Antibody variants against a bacterial cold shock protein

The target is a bacterial cold shock protein of the CspA family, whose members bind single-stranded nucleic acids. The site is a face of beta strands rich in aromatic side chains, bordered by loops that carry lysines.

Target sequence: MQTGVVKFFNESKGYGFIVEDDSNRDIFVHITGLNGATIREKDRVQFEVVEGKKGLNAVKVKKLDADY

Starting antibody Fv: VH: EVQLVESGGGLVQPGGSLRLSCAASGFTFSNFDMNWVRQAPGKGLEWVGEIGSKHLKYTTHYAESVKGRFTISRDDSKNSLYLQMNSLKTEDTAVYYCARLYVVQWYNLSEKWLATPWGQGTTVTVSS VL: DIVMTQTPLSLSVTPGQPASISCKSSQSLDQEYIGAWLNWVLQKPGQSPQRLIYEASNRDSGVPDRFSGSGSGTDFTLKISRVEAEDVGVYYCMQDKDGYTFGQGTKLEIK

Backbone model:
């Protein structure tokens, strides 16, 4: 399980990127990996990373409570 | 195998209505946005409209040329896409394709999730 | 609406020779992190359309490597390095940034 911050999420196309906390990697996320969660720029999230055809994907994304 | 099969085309008079169907198989239909695209005889491709997946709450969008006259719907339990066409005009005469036009390439590694299949088309003729 | 303009509208090519098709959009199709909102679609005679290129430069599975896409912003190009008889048909560019818009099509024929 990794954590990160949503860089953006394009709701009309169903994808976005999360900046992973430890690595600062940009991790791709598809709406199907959100398990019904709604995410926006600057949300903190918990997720699993899987390897996709074109790079790393975030799945099982869960929005973390606001603990700024 | 991923397949899309359109049906319901036919001859109709101007001002009439027609309902097209598209049967989908070989993929999890509810995960994908679906589209209608048409091609008038001897002409290029023209997008008609889109209905979003379950995850996009089935939001619809239409080309200006059909807005207010055509309605896209889907029934995920039947793996079916529909196009209700009302107030038909002669310029609506075309082959109508259902298609999956957009797939973001990074999620769900199966190639059948990455494909953008088109059906074989169904012909609609609007003539007096 | 985003307008897509293709040139030329018709090409006649000797087998084995290269072909090039231009597509211009009325708005930038660039996006952050992944390829542009630009696709190339081929409709062979008597067949349904099929996508060849997505995100401006990525070939779909099964598409021969003699097809290549390039470009950014508003200017995009599809190249066929050596045209074969099976490549005949109508080539469309298509944007998927805001709705979908096809170019007018470029008919490719063998001379």
């Amino acid at each position: 399980m990794q954590t990160g911050v949503v860089k953006f999420f394009n709701e009309s196309k169903g994808y976005g990127f999360i900046v992973e906390d430890d690595s600062n990697r940009d991790i791709f996320v598809h709406i199907t990996g959100l398990n019904g969660a709604t995410i926006r720029e600057k949300d903190r999230v918990q997720f699993e990373v899987v390897e996709g055809k074109k790079g790393l994907n975030a799945v099982k994304v869960k929005k973390l409570d606001a603990d700024y | 195998e991923v397949q899309l099969v359109e049906s319901g085309g036919g001859l109709v008079q101007p001002g009439g209505s027609l309902r097209l169907s598209c049967a989908a198989s070989g993929f999890t239909f509810s995960n994908f946005d679906m589209n209608w695209v048409r091609q008038a005889p001897g002409k290029g491709l023209e997008w008609v409209g889109e209905i979003g997946s379950k995850h996009l709450k089935y939001t619809t969008h239409y080309a200006e040329s059909v807005k207010g006259r055509f309605t896209i719907s889907r029934d995920d339990s039947k793996n079916s896409l529909y196009l209700q066409m009302n107030s038909l005009k002669t310029e609506d005469t075309a082959v109508y394709y259902c298609a999956r036009l957009y797939v973001v390439q990074w999620y769900n590694l199966s190639e059948k999730w990455l494909a953008t299949p088109w059906g074989q088309g169904t012909t609609v003729t609007v003539s007096s | 609406d985003i307008v897509m303009t293709q040139t030329p509208l018709s090409l006649s090519v000797t087998p084995g020779q290269p072909a090039s098709i231009s597509c211009k959009s009325s708005q930038s199709l660039d996006q952050e992190y992944i390829g542009a909102w630009l696709n190339w679609v081929l409709q062979k005679p008597g067949q349904s359309p099929q996508r060849l290129i997505y995100e401006a430069s990525n070939r779909d599975s099964g598409v021969p490597d003699r097809f290549s896409g390039s470009g950014s912003g508003t200017d995009f190009t599809l190249k066929i390095s050596r045209v074969e008889a099976e490549d005949v048909g109508v080539y469309y560019c298509m944007q998927d940034k805001d709705g979908y818009t096809f170019g007018q099509g470029t008919k490719l024929e063998i001379k």

All structures and outcomes here are computed predictions, and none comes from a binding measurement. Binder residues are marked heavy or light, and all others belong to the target. Numbering runs sequentially along each chain, without an antibody scheme. Each trial is compared with the parent sequence, the best design up to that point.

Do threonine in place of heavy Gln105 and glutamate in place of light Asp96 make a better binder? No, it is predicted to be about the same. Either residue at heavy 105 only grazes target Lys54, and light 96 keeps its backbone hydrogen bond to target Lys13. Neither side chain seems to contribute much, and the parent sequence stays.

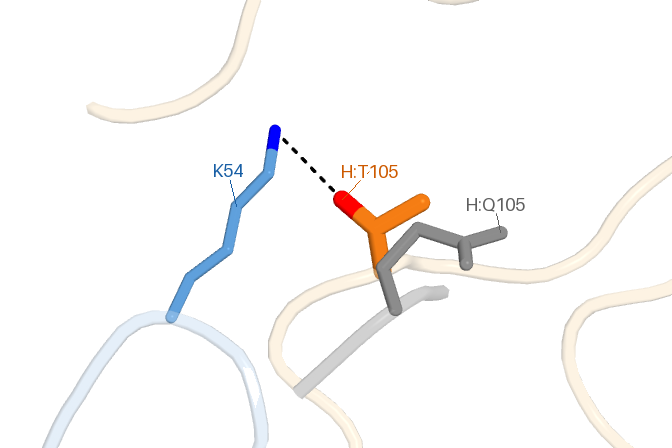
Threonine in place of heavy Gln105 near target Lys54, with the old side chain gray, the new one orange and the target blue. Here and below, any dashes link polar atoms that lie close in one sampled model; a bond that most other predictions lack is treated as absent in the text.

How does tryptophan in place of heavy Tyr107 alter recognition of the target? Predicted recognition improves greatly. This CDR-H3 position still lies against target His30 and Thr32, but trades Gly33 and Val59 for contact with Phe28 and a hydrogen bond to Thr32. Next door, heavy Trp106 gains Phe17. The larger ring probably seats the loop better on the aromatic face, and the change is carried forward.

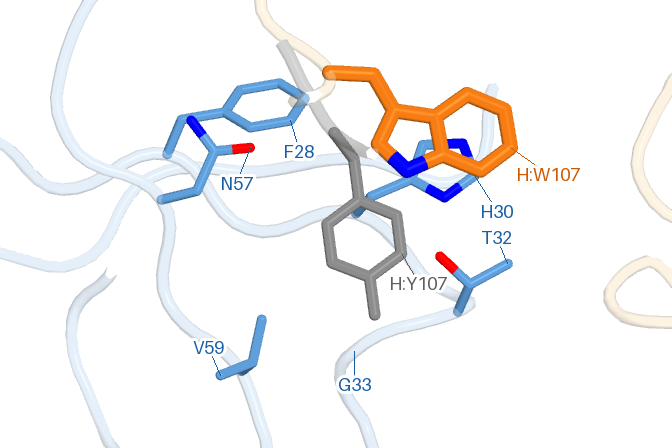
Tryptophan in place of heavy Tyr107, with target Phe28, His30, Thr32 and nearby residues.

What is the binding outcome of lysine in place of heavy Gly52 with tryptophan in place of heavy Tyr102? Binding is predicted to improve. Where glycine has no lasting contact, the CDR-H2 lysine hydrogen-bonds to the backbone of target Ser12, despite the like charge of Lys13 nearby. The CDR-H3 tryptophan keeps Lys13 and also reaches Tyr15. Either change could supply the gain, and both enter the parent sequence.

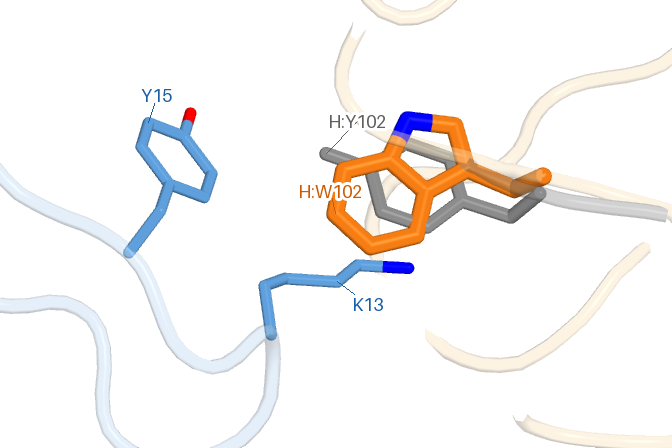
Tryptophan in place of heavy Tyr102, with target Lys13 and Tyr15.

Do lysine in place of heavy Asn108 and aspartate in place of light Ile34 improve the binder? No, the prediction is a worse one. The lysine keeps the backbone hydrogen bond to target Asn57 and exchanges Gly52 for Val50. In CDR-L1, aspartate forms a salt bridge with Lys54 but gives up isoleucine's packing against Tyr15 and Phe17. The charge pair may not repay that lost nonpolar contact, though either change could be responsible. Neither is kept.

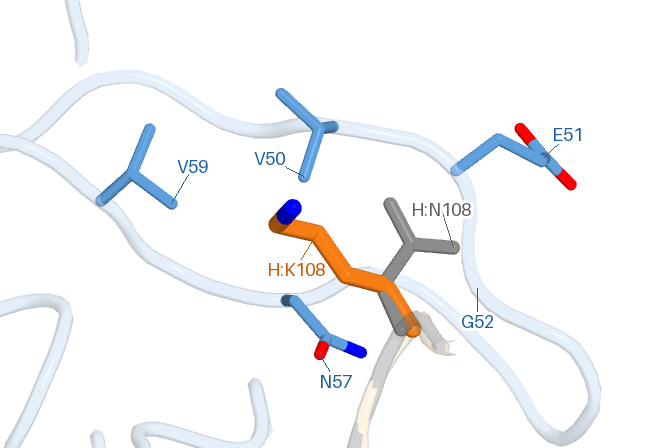
Lysine in place of heavy Asn108, with target Val50, Gly52, Asn57 and nearby residues.

How do glycine in place of light Asn58 and histidine in place of light Lys97 affect recognition? Modelled recognition is essentially unchanged. Glycine loses a faint contact with target Lys54, while histidine skims Lys13 just as lysine does. Both positions appear peripheral, and the parent sequence stands.

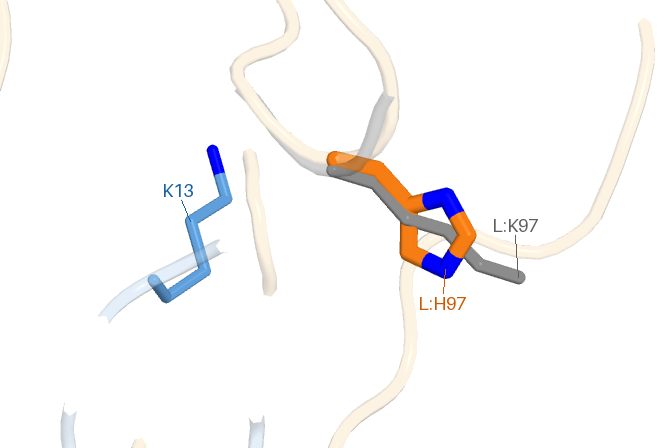
Histidine in place of light Lys97, with target Lys13.

How would you characterise binding with phenylalanine in place of heavy Trp102 and proline in place of heavy Val104? Computed binding is about the same. Phenylalanine still covers target Lys13 and Tyr15, suggesting that a smaller aromatic ring can serve. Proline retains valine's contacts with Tyr15 and Phe28 and adds His30. The pair is not carried forward.

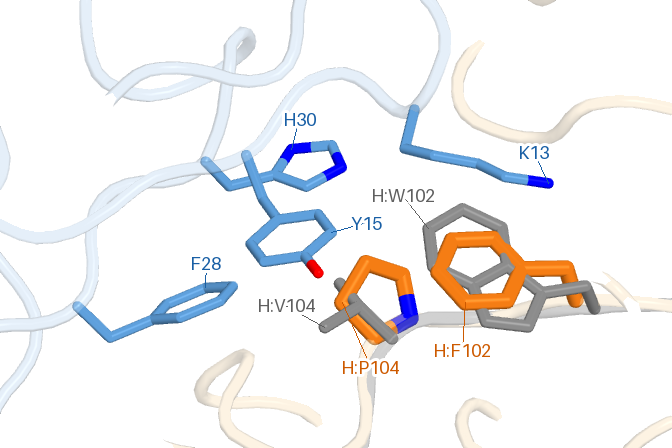
Proline in place of heavy Val104 and phenylalanine in place of heavy Trp102, with target Lys13, Tyr15, Phe28 and His30.

Is the binder better with proline in place of heavy Val104 and glycine in place of heavy Trp106? No, it is predicted to be far worse. The tryptophan rests against target Phe17, Phe28, Lys54 and Gly55 and makes a backbone hydrogen bond to Asn57, whereas glycine merely brushes Lys54 and Gly55. Proline now meets His30 instead of Tyr15 and Phe28. Since proline is tolerated in the preceding trial, the missing ring is the likelier cause. Both changes are dropped.

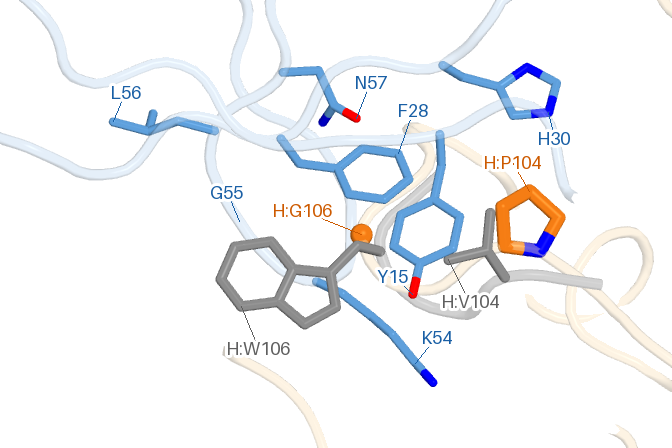
Glycine in place of heavy Trp106 and proline in place of heavy Val104, with target residues including Phe28, His30, Lys54 and Gly55.

What happens to recognition with glutamate in place of heavy Trp113 and arginine in place of light Ile34? It is predicted to worsen. Heavy 113 has no stable target contact in either form. Arginine keeps target Tyr15 but loses Phe17. As with the earlier aspartate, a charged residue may suit this aromatic patch less well than isoleucine, although neither trial isolates it. The parent sequence is retained.

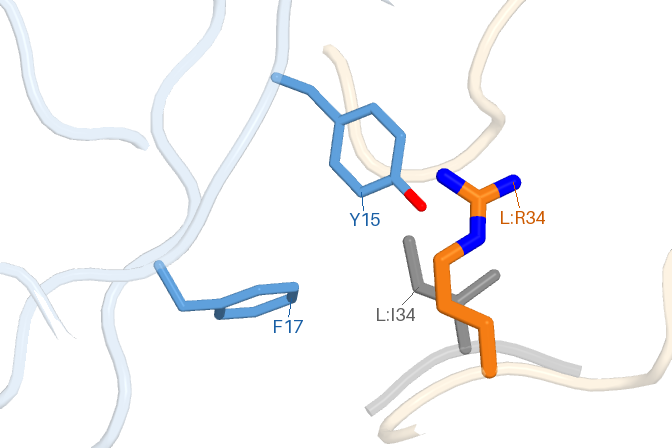
Arginine in place of light Ile34, with target Tyr15 and Phe17.

What binding outcome follows from histidine in place of heavy Asn108 and aspartate in place of light Asn58? Predicted binding hardly moves. Histidine preserves the backbone hydrogen bond to target Asn57 and swaps Gly52 for Val50 and Val59. Aspartate turns a glancing contact with Lys54 into a salt bridge. The added contacts bring no clear benefit, perhaps because water competes for the charges, and neither change is adopted.

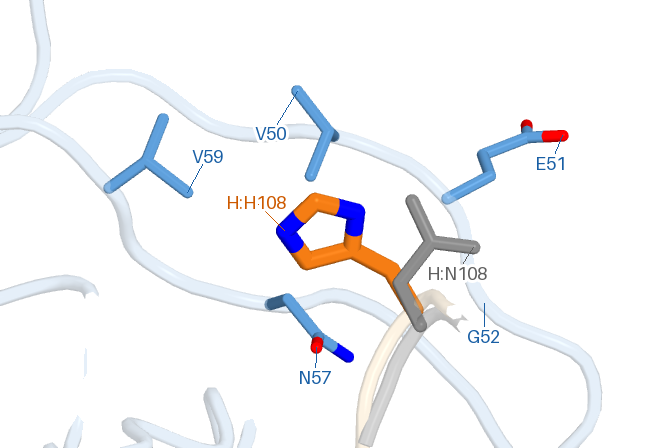
Histidine in place of heavy Asn108, with target Val50, Asn57, Val59 and nearby residues.

Does threonine in place of both heavy Val104 and heavy Asn108 give a better binder? No, it is modelled as a worse one. Heavy 104 keeps target Phe28 but loses Tyr15, while heavy 108 keeps Gly52 but loses both its packing and its backbone hydrogen bond with Asn57. The cost could come from that lost bond or from a polar hydroxyl among aromatic rings. Both changes are set aside.

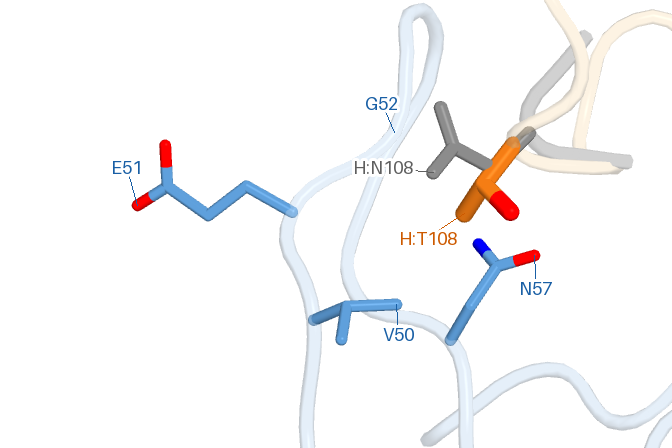
Threonine in place of heavy Asn108, with target Val50, Glu51, Gly52 and Asn57.

How do histidine in place of heavy Trp106 and phenylalanine in place of light Gln31 alter recognition? Predicted recognition worsens sharply. Histidine retains most of tryptophan's partners, losing only target Gly55, but offers them a smaller, more polar ring. Phenylalanine gives up glutamine's hydrogen bond to Tyr15 and leans on Phe8. Both losses may matter, and neither change is kept.

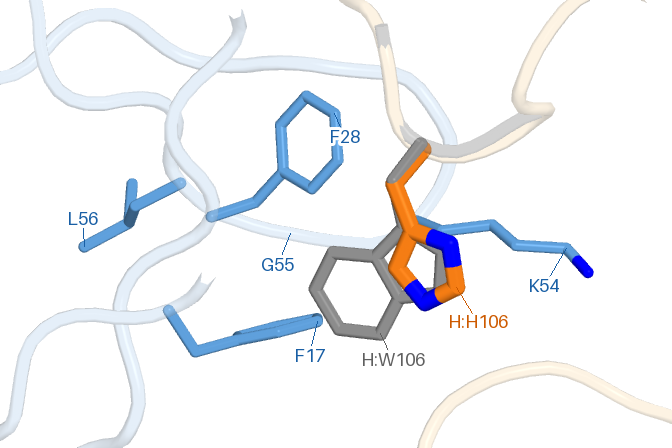
Histidine in place of heavy Trp106, with target Phe17, Phe28, Lys54, Gly55 and Leu56.

How would you characterise binding with aspartate in place of heavy Trp102? Computed binding is severely impaired. An acid might be expected to pair with target Lys13, yet aspartate loses both Lys13 and Tyr15 and finds no steady partner. The binder shifts on the target, and heavy Trp106 comes away from Phe17, Phe28 and Lys54. The ring at heavy 102 apparently helps position the loop, and it stays in the parent sequence.

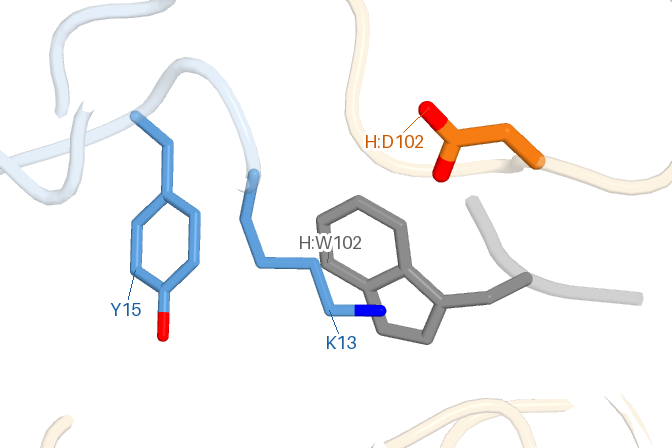
Aspartate in place of heavy Trp102, with target Lys13 and Tyr15.

Does glutamate in place of heavy Trp102 make a better binder? No, the prediction is a far worse one. The longer acid also loses the packing against target Lys13 and Tyr15, and only grazes His30. Heavy Trp106 loses Phe17 and Gly55, and heavy Trp107 loses Phe28. Together, the two acids suggest that this position needs a broad packing surface more than an opposite charge. The change is dropped.

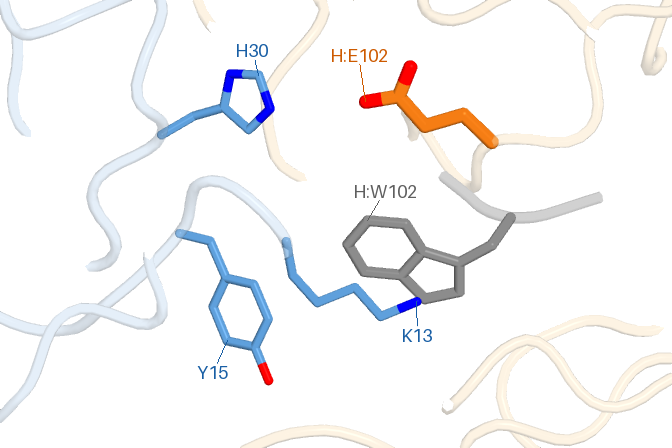
Glutamate in place of heavy Trp102, with target Lys13, Tyr15 and His30.

How is recognition affected by proline in place of heavy Val104 and glutamate in place of heavy Trp113? It is predicted to improve. Proline keeps target Phe28 but loses Tyr15, and heavy 113 still has no lasting contact, so the contacts do not explain the gain. An effect on the shape or charge of CDR-H3 is possible. Both changes are carried forward, with neither credited alone.

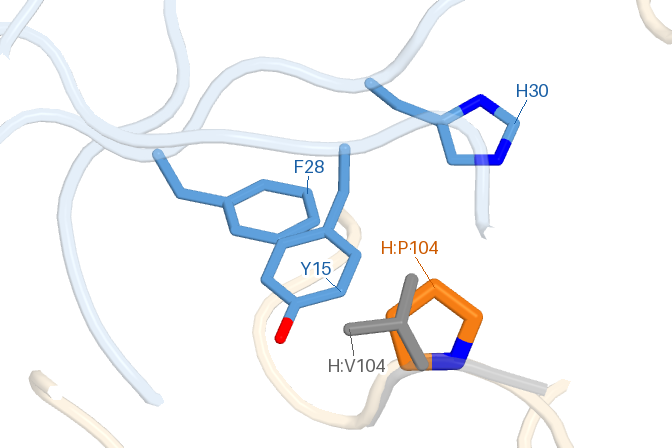
Proline in place of heavy Val104, with target Tyr15, Phe28 and His30.

What is the binding outcome of serine in place of heavy Glu111 with methionine in place of light Trp37? Binding is expected to stay about the same. Serine replaces a salt bridge to target Lys53 with a hydrogen bond, and methionine keeps Lys13 while losing Tyr15. These partial substitutes seem adequate, but the parent sequence remains.

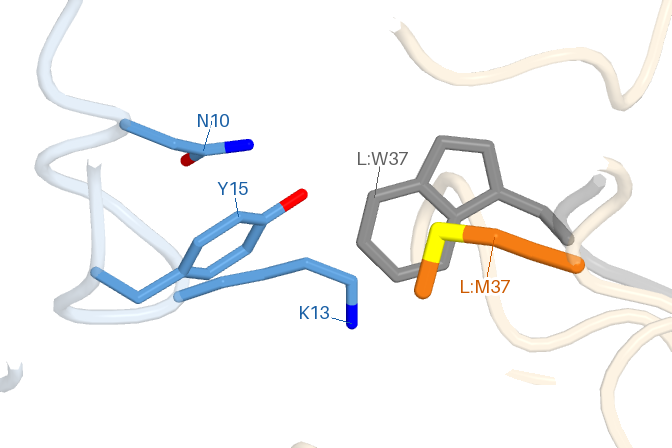
Methionine in place of light Trp37, with target Asn10, Lys13 and Tyr15.

The best design overall carries heavy Lys52, Trp102, Pro104, Trp107 and Glu113 with the starting light chain. It is predicted to be far better than the start, and its interface is modelled with confidence.

Final sequence: VH: EVQLVESGGGLVQPGGSLRLSCAASGFTFSNFDMNWVRQAPGKGLEWVGEIKSKHLKYTTHYAESVKGRFTISRDDSKNSLYLQMNSLKTEDTAVYYCARLWVPQWWNLSEKELATPWGQGTTVTVSS VL: DIVMTQTPLSLSVTPGQPASISCKSSQSLDQEYIGAWLNWVLQKPGQSPQRLIYEASNRDSGVPDRFSGSGSGTDFTLKISRVEAEDVGVYYCMQDKDGYTFGQGTKLEIK

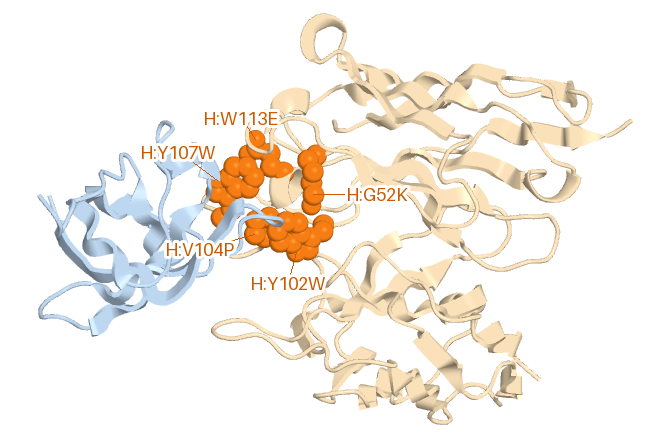
The final complex, with the target pale blue, the binder pale orange and side chains that differ from the start as orange spheres.

Against this target, the predictions favor an aromatic CDR-H3 spread over the aromatic face. Heavy 102 needs a ring against target Lys13 and Tyr15, with tryptophan or apparently phenylalanine serving. Tryptophan is favored at heavy 106, over Phe17 and Phe28, and at heavy 107, over Phe28, His30 and Thr32, where it gives the clearest single gain.

Paired changes lend more tentative support to heavy Lys52, heavy Pro104 together with Glu113, a heavy 108 residue that keeps the backbone bond to target Asn57, nonpolar light Ile34, and the hydrogen bond from light Gln31 to target Tyr15. The predictions argue against acids at heavy 102, smaller residues at heavy 106 and charges at light 34. Although lysines ring the site, giving up aromatic packing for an opposite charge is not favored.